# Side-chain swaps in a nanobody against a DUF4488 protein

The target is a DUF4488 domain-containing protein from Parabacteroides.

Target sequence: MKTILLLPVLSLWLLLATQAHAQVYHLHLSDNTCRITECVDTPQGVKPLGQTWKGNTFHDRFTLDFDRAIFTWEKEGKETYANKIINHTAKYAHHSFSTEQITANLTINSHRAVLQLIHFQNGQWIQVTYFCEIGN

Starting nanobody, numbered sequentially: EVQLVESGGGLVQPGGSLRLSCAASGYTSGINIMGWYRQAPGKGREFVAAIFRSGSTQYADSVKGRFTISRDNSKNTVYLQMNSLRAEDTAVYYCAANTNYNNPRRYWGQGTQVTVSS

Predicted complex (target, then binder):
């Protein structure tokens, strides 16, 4: 019976293992700025231009719930966008994912993260980069 | 590759209506956004409306309440119902499709002329 150990024990171990790999990130900004880059259409796809500038933020917070596949974006404590996460892949500390309106890259370094969003707004793609801290 | 073919353009009087269609073909499984843009003579191409795979929509302020974008349930065809047409709506209307959620790419149709004139 060792190979078929009682389902509660094996299920608990599997649940603990999956919880140890559970990936919910709560991000908040390190400061009140972001970097904005214009995008252009090319034959190879939508590409950011090289020139960037500082943008203003509104105490943005992001919840990246890869377990439930939910992306949440709050400004001034109000949820302004929430949508299903699709096409999520992870390699080391790098996550690529999308929603219907957003293509995103998340790079994690210790308790800090860089969240880069390319989002579709009123017919245009805009890249915005957020320098975040990972919270609880 | 994705190919887009617009239809339904024409001449219409002010206050009238037209319905544009855009059929997508080719490698269509990755299309997540379809939409309409327009270009009047001597002007840049401007956004009109978009519909997402979910059915969510976005509209330019200049067409809200007058234009409706919709999608055929059999997929890969979108429509633009244009009501209460004005002379300023005269333009070539282009269908666009966006693919590849993680590496977005946009495809364009050939355009269809809409002329609003008495």
């Amino acid at each position: 019976m060792k190979t078929i150990l009682l389902l509660p024990v094996l299920s608990l171990w599997l649940l603990l293992a999956t919880q140890a790999h559970a990936q919910v990130y709560h991000l908040h900004l390190s400061d009140n700025t972001c970097r904005i880059t214009e995008c252009v259409d090319t034959p190879q796809g939508v590409k950011p231009l090289g020139q960037t500038w500082k943008g203003n933020t509104f105490h943005d917070r992001f919840t990246l719930d890869f377990d439930r596949a939910i992306f949440t974006w709050e400004k001034e404590g109000k949820e302004t966008y929430a949508n299903k996460i699709i096409n999520h892949t992870a390699k080391y500390a790098h996550h690529s994912f999308s929603t219907e309106q957003i293509t995103a890259n998340l790079t994690i370094n210790s308790h800090r993260a860089v969240l880069q969003l390319i989002h579709f707004q009123n017919g245009q793609w805009i890249q915005v980069t957020y320098f975040c801290e990972i919270g609880n | 590759e994705v190919q887009l073919v617009e239809s339904g353009g024409g001449l219409v009087q002010p206050g009238g209506s037209l319905r544009l269609s855009c059929a997508a073909s080719g490698y269509t499984s990755g299309i997540n956004i379809m939409g309409w843009y327009r270009q009047a003579p001597g002007k840049g191409r401007e956004f009109v409306a978009a519909i997402f795979r979910s059915g969510s929509t976005q509209y330019a302020d200049s067409v809200k309440g007058r234009f409706t974008i919709s999608r055929d349930n059999s997929k890969n065809t979108v429509y633009l119902q244009m009501n209460s047409l004005r002379a300023e709506d005269t333009a070539v209307y282009y269908c666009a499709a966006n693919t590849n959620y993680n590496n977005p790419r946009r495809y364009w149709g050939q355009g269809t002329q809409v002329t609003v004139s008495s």

Nothing here is measured: all structures and binding effects are computed predictions.

1. What is the net effect on binding of the nanobody swaps Ile33Glu and Ser56Asn? A large predicted loss, with no reliable bound pose. Ile33 in CDR1 originally rests against target Phe120 and Trp125, while Ser56 in CDR2 only grazes target Glu100. A charge beside those aromatic rings is the likelier culprit, though neither swap is tested alone. The starting design remains the current lead.

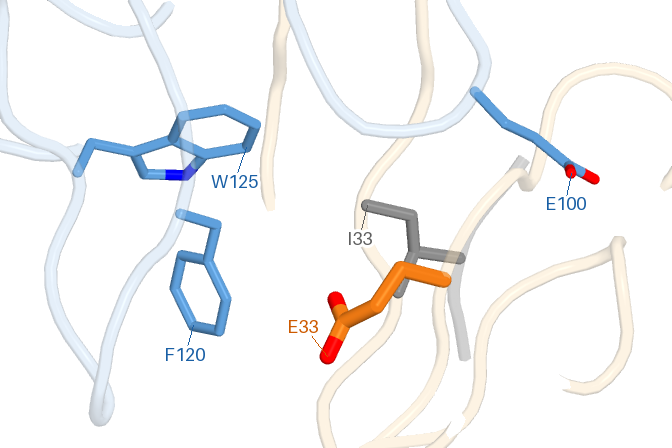
Ile33Glu near target Glu100, Phe120 and Trp125, with the old side chain gray, the new one orange and target residues blue. Each close-up shows one of several predicted models, with close polar atoms joined by dashes; the description keeps to bonds found in a majority of the models.

2. What do Phe52Val, Asn102Tyr and Arg106Glu do to affinity? They sharply lower predicted affinity and leave the pose uncertain. In the lead, Phe52 in CDR2 contacts target Glu100, Gln101 and Phe120. In CDR3, Asn102 hydrogen-bonds to target Asn87 and Ser98, and Arg106 forms a salt bridge with target Asp41. Reversing that charge could cause repulsion, but any of the swaps may contribute.

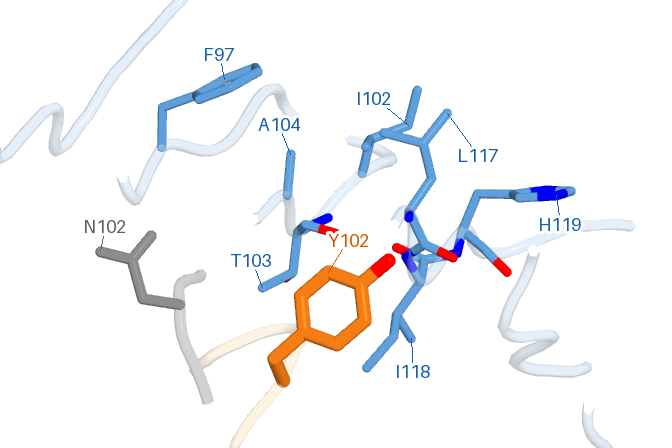
Asn102Tyr, overlaid on the lead's pose, near target Phe97, Thr103 and Ile118.

3. How does Phe52Ile stack up against the current lead? Ahead in predicted binding, so it becomes the lead. Isoleucine keeps contact with target Glu100 and Gln101 but loses target Phe120. Elsewhere, binder Ile33 reaches target Gln101, and binder Asn100 gains hydrogen bonds to target Ser98 and Thr99, while binder Tyr101 and Asn102 lose contacts. The benefit may come from this wider resettling.

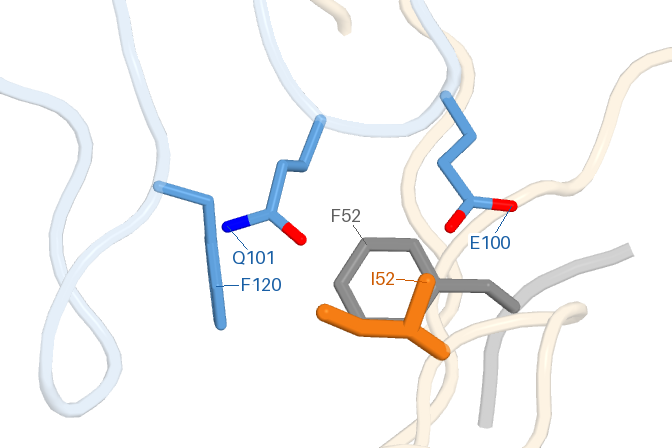
Phe52Ile beside target Glu100, Gln101 and Phe120.

4. What is the net effect of Asn100Lys, Asn103Leu and Pro104Ile in CDR3? A large loss in computed binding, without a dependable pose. The lead's Asn100 hydrogen-bonds to target Ser98, Thr99, Glu100 and Thr103, whereas its Asn103 makes little contact. Its Pro104 nestles against target Val46, Thr103, Ile118 and Trp125. Losing proline's rigidity or introducing a long, charged lysine could each disrupt this fit.

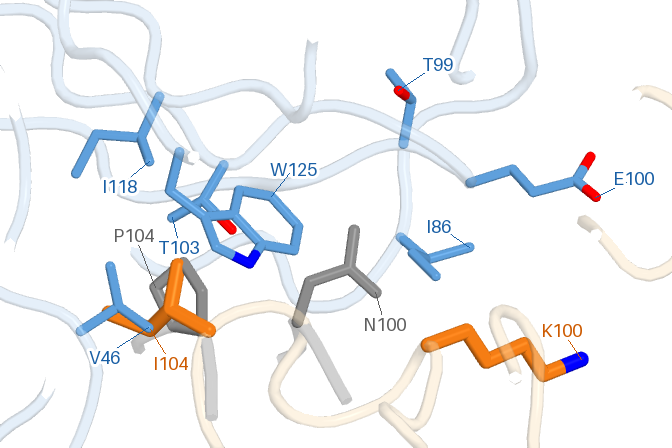
Pro104Ile and Asn100Lys near target Val46, Glu100, Thr103 and Trp125.

5. What do Asn98Leu and Asn103Lys do to affinity? They lower it in the prediction. At CDR3 position 98, leucine trades a hydrogen bond to target Trp125 for nonpolar contact with that ring and target Phe120. Binder Asn103 brushes target Lys47 and Thr103, but its replacement finds no steady partner. Either the lost bond or added positive charge near target Lys47 might hurt.

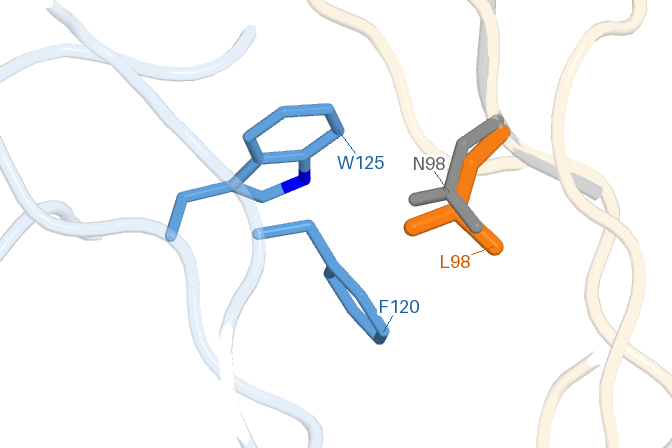
Asn98Leu beside target Phe120 and Trp125.

6. How does the mutant with Asn100Val and Asn103Thr compare with the lead? It is ahead in modelled binding, and both swaps carry forward. Valine gives up several hydrogen bonds but keeps its backbone bond to target Thr103, stays against target Trp125 and adds target Ile102. The new threonine settles against target Gly45 and Lys47. Compact, branched side chains may fit better here, though neither earns the credit alone.

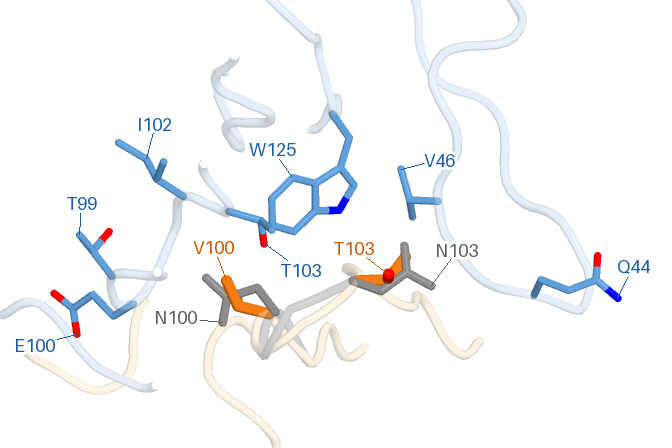
Asn100Val and Asn103Thr near target Val46, Ile102, Thr103 and Trp125.

7. What is the overall effect of Arg53Met, Pro104Lys and Arg105Gly? A large predicted loss in binding, with no trustworthy placement. The lead's Arg53 only skims target Glu100, but its Pro104 shares a backbone hydrogen bond with target Val46, and its Arg105 bonds to the backbone of target Pro43 and Gln44. The CDR3 swaps plausibly loosen the hold on this target loop.

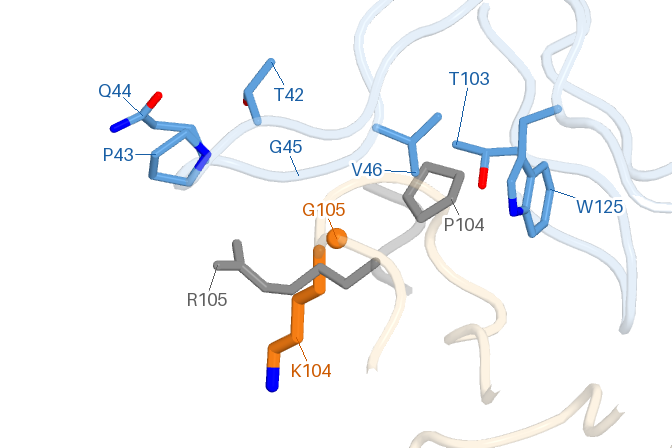
Pro104Lys and Arg105Gly, overlaid on the lead's pose, near target Pro43, Gln44, Gly45 and Val46.

8. What happens to affinity with Ile33Met and Asn98Lys? It is predicted to fall steeply, and no convincing pose emerges. Both original residues touch target Trp125, with binder Asn98 hydrogen-bonding to it. Longer side chains, one of them charged, may be hard to accommodate around that ring.

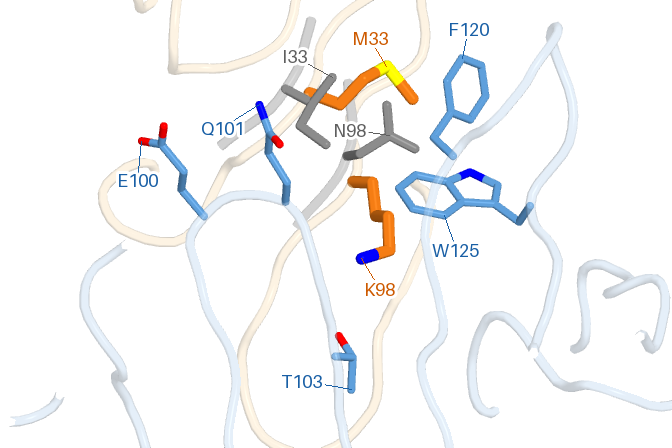
Ile33Met and Asn98Lys near target Gln101, Phe120 and Trp125.

9. Where do Asn98Leu and Arg106Ser stand against the lead? Behind it in predicted binding. Leucine again touches target Phe120 and Trp125 without the hydrogen bond. Serine reduces the salt bridge with target Asp41 to a hydrogen bond. Leucine's recurrence in a losing mutant is suggestive, but the lost charge pairing could also explain this result.

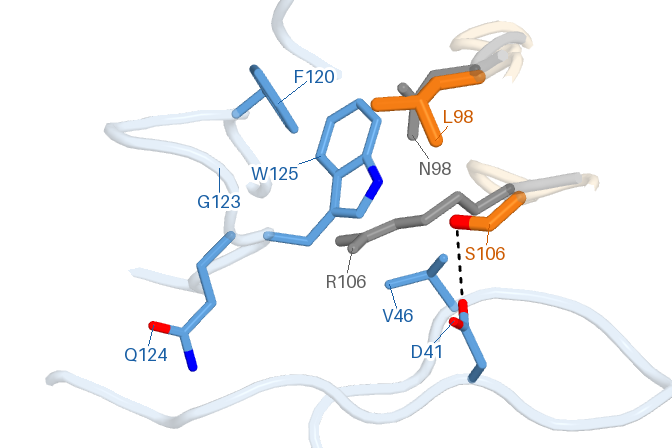
Arg106Ser and Asn98Leu near target Asp41, Phe120 and Trp125.

10. What is the net effect of Ile33Tyr? A large loss in predicted binding. Tyrosine touches target Gln101, Phe120 and Trp125 just as isoleucine does, so the contacts do not explain the drop. Its broad ring may simply fit less comfortably.

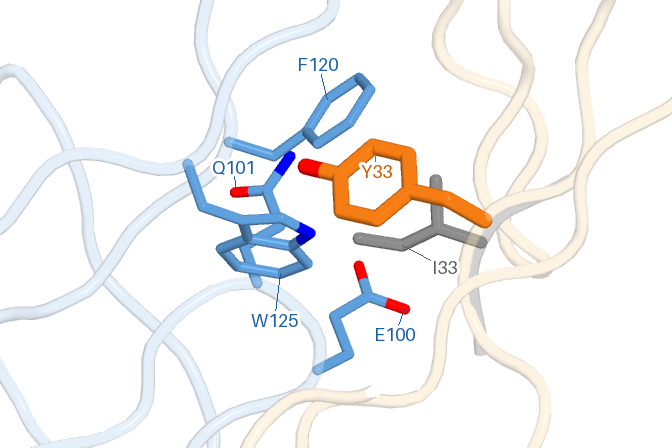
Ile33Tyr beside target Glu100, Gln101, Phe120 and Trp125.

11. What do Asn32Glu, Ile52Phe and Ser56Ala do to affinity? They raise predicted affinity, and this mutant becomes the lead. Glu32 in CDR1 adds contact with target Ile86 while staying against target Glu100, despite their like charges. The restored Phe52 regains target Phe120, and binder position 56 still has no steady contact. Extra packing may outweigh the repulsion, but phenylalanine cannot take the credit, especially as isoleucine wins their earlier direct comparison.

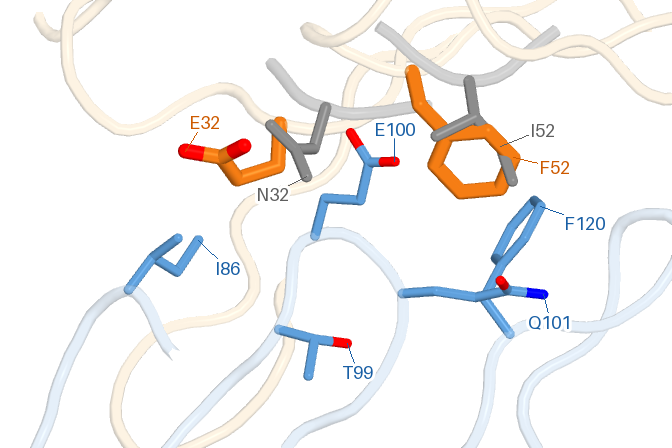
Ile52Phe and Asn32Glu near target Ile86, Glu100, Gln101 and Phe120.

12. How does Ile33Phe stack up against the current lead? Far behind in computed binding. Phenylalanine keeps target Phe120 but loses target Trp125, and binder Glu32, Phe47 and Phe52 each shed a contact. Together with the tyrosine result, this suggests that the trouble is aromatic bulk rather than tyrosine's hydroxyl.

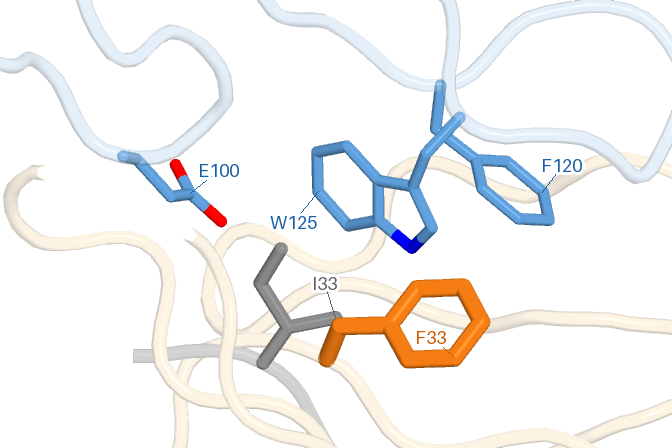
Ile33Phe beside target Glu100, Phe120 and Trp125.

13. What net change does Asn98Met bring? Essentially none in predicted binding, so the lead stands. Methionine lies against target Phe120 and Trp125, giving up the hydrogen bond to the latter. That bond therefore appears dispensable, perhaps because a flexible nonpolar chain can compensate.

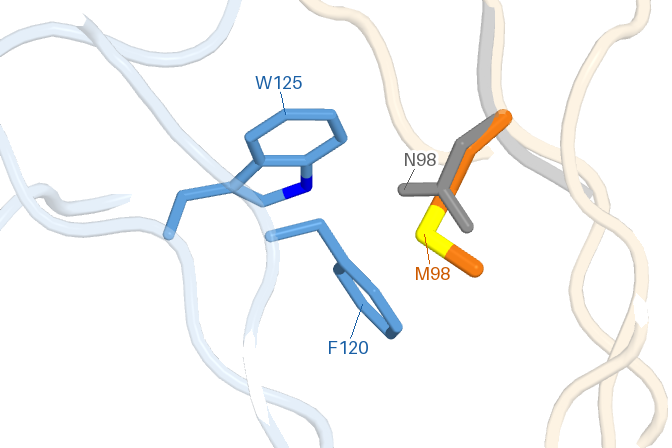
Asn98Met beside target Phe120 and Trp125.

14. What do Arg53Ser, Thr99Ser and Arg106Lys do to affinity? They leave it about unchanged in the prediction and are not kept. Binder Ser53 gains a backbone hydrogen bond to target Glu100, while binder position 99 still only grazes target Trp125. Lysine loses arginine's salt bridge to target Asp41 and its bond to target Gly123. Gains and losses may cancel, or each may be small.

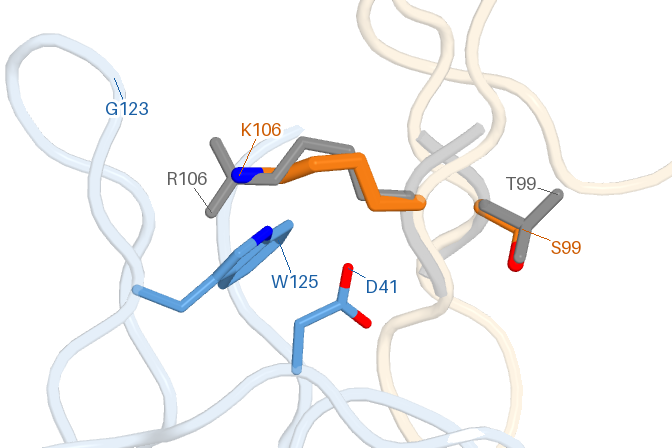
Arg106Lys and Thr99Ser near target Asp41, Gly123 and Trp125.

15. How does Arg53Ser alone compare with the lead? Roughly level in modelled binding, so arginine stays. Serine turns a glancing CDR2 contact with target Glu100 into backbone and side-chain hydrogen bonds, while binder Arg105 loses its bond to target Gln44. The new bonds may do little more than replace bonds to water.

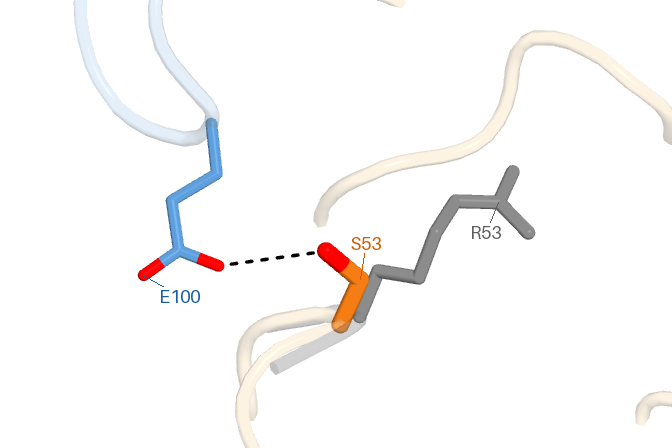
Arg53Ser beside target Glu100.

16. What is the net effect of Tyr101Lys? No appreciable change in predicted binding, and the lead stays. The CDR3 tyrosine touches target Ile86 and Asn87, whereas lysine keeps only the latter. An aromatic ring seems optional here.

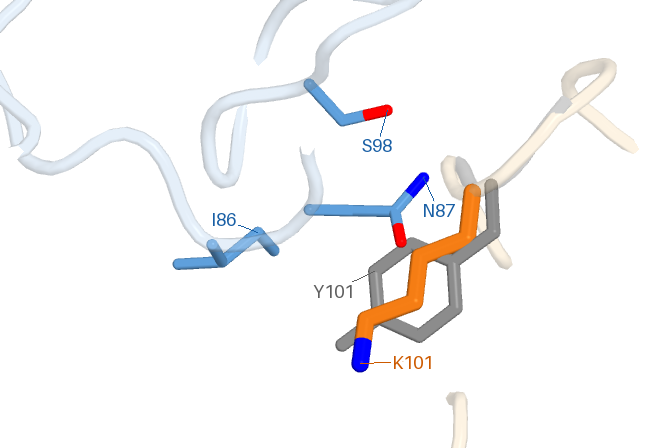
Tyr101Lys beside target Ile86, Asn87 and Ser98.

The best design is mutant 11, predicted to bind far better than the start. It carries Asn32Glu, Ser56Ala, Asn100Val and Asn103Thr, with position 52 back at phenylalanine.

Final sequence: EVQLVESGGGLVQPGGSLRLSCAASGYTSGIEIMGWYRQAPGKGREFVAAIFRSGATQYADSVKGRFTISRDNSKNTVYLQMNSLRAEDTAVYYCAANTVYNTPRRYWGQGTQVTVSS

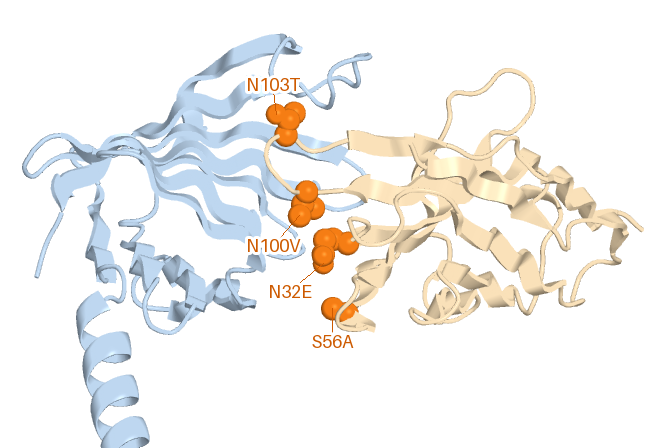
The whole final complex, with the target pale blue, the binder pale orange and side chains that differ from the start as orange spheres.

The predictions favor a binder that covers target Phe120 and Trp125 with closely fitting, mostly nonpolar side chains. The clearest preference is isoleucine at binder position 33. Position 52 accepts isoleucine or phenylalanine, and 98 accepts asparagine or methionine. The binder's Tyr37, Phe47 and Gln58 hold the target's Asn122–Gly123 loop, though they go untested.

In CDR3, the predictions favor compact Val100 and Thr103 as a pair. They also support keeping Pro104 and Arg105 against the target's Pro43–Val46 loop and Arg106 near target Asp41, although this evidence comes from combined swaps and lysine is tolerated at 106. Binder positions 53 and 101 have room to vary. Avoid aromatic rings at 33 and, more tentatively, charges at 33, 98, 100 or 104, leucine at 98 and an acid at 106.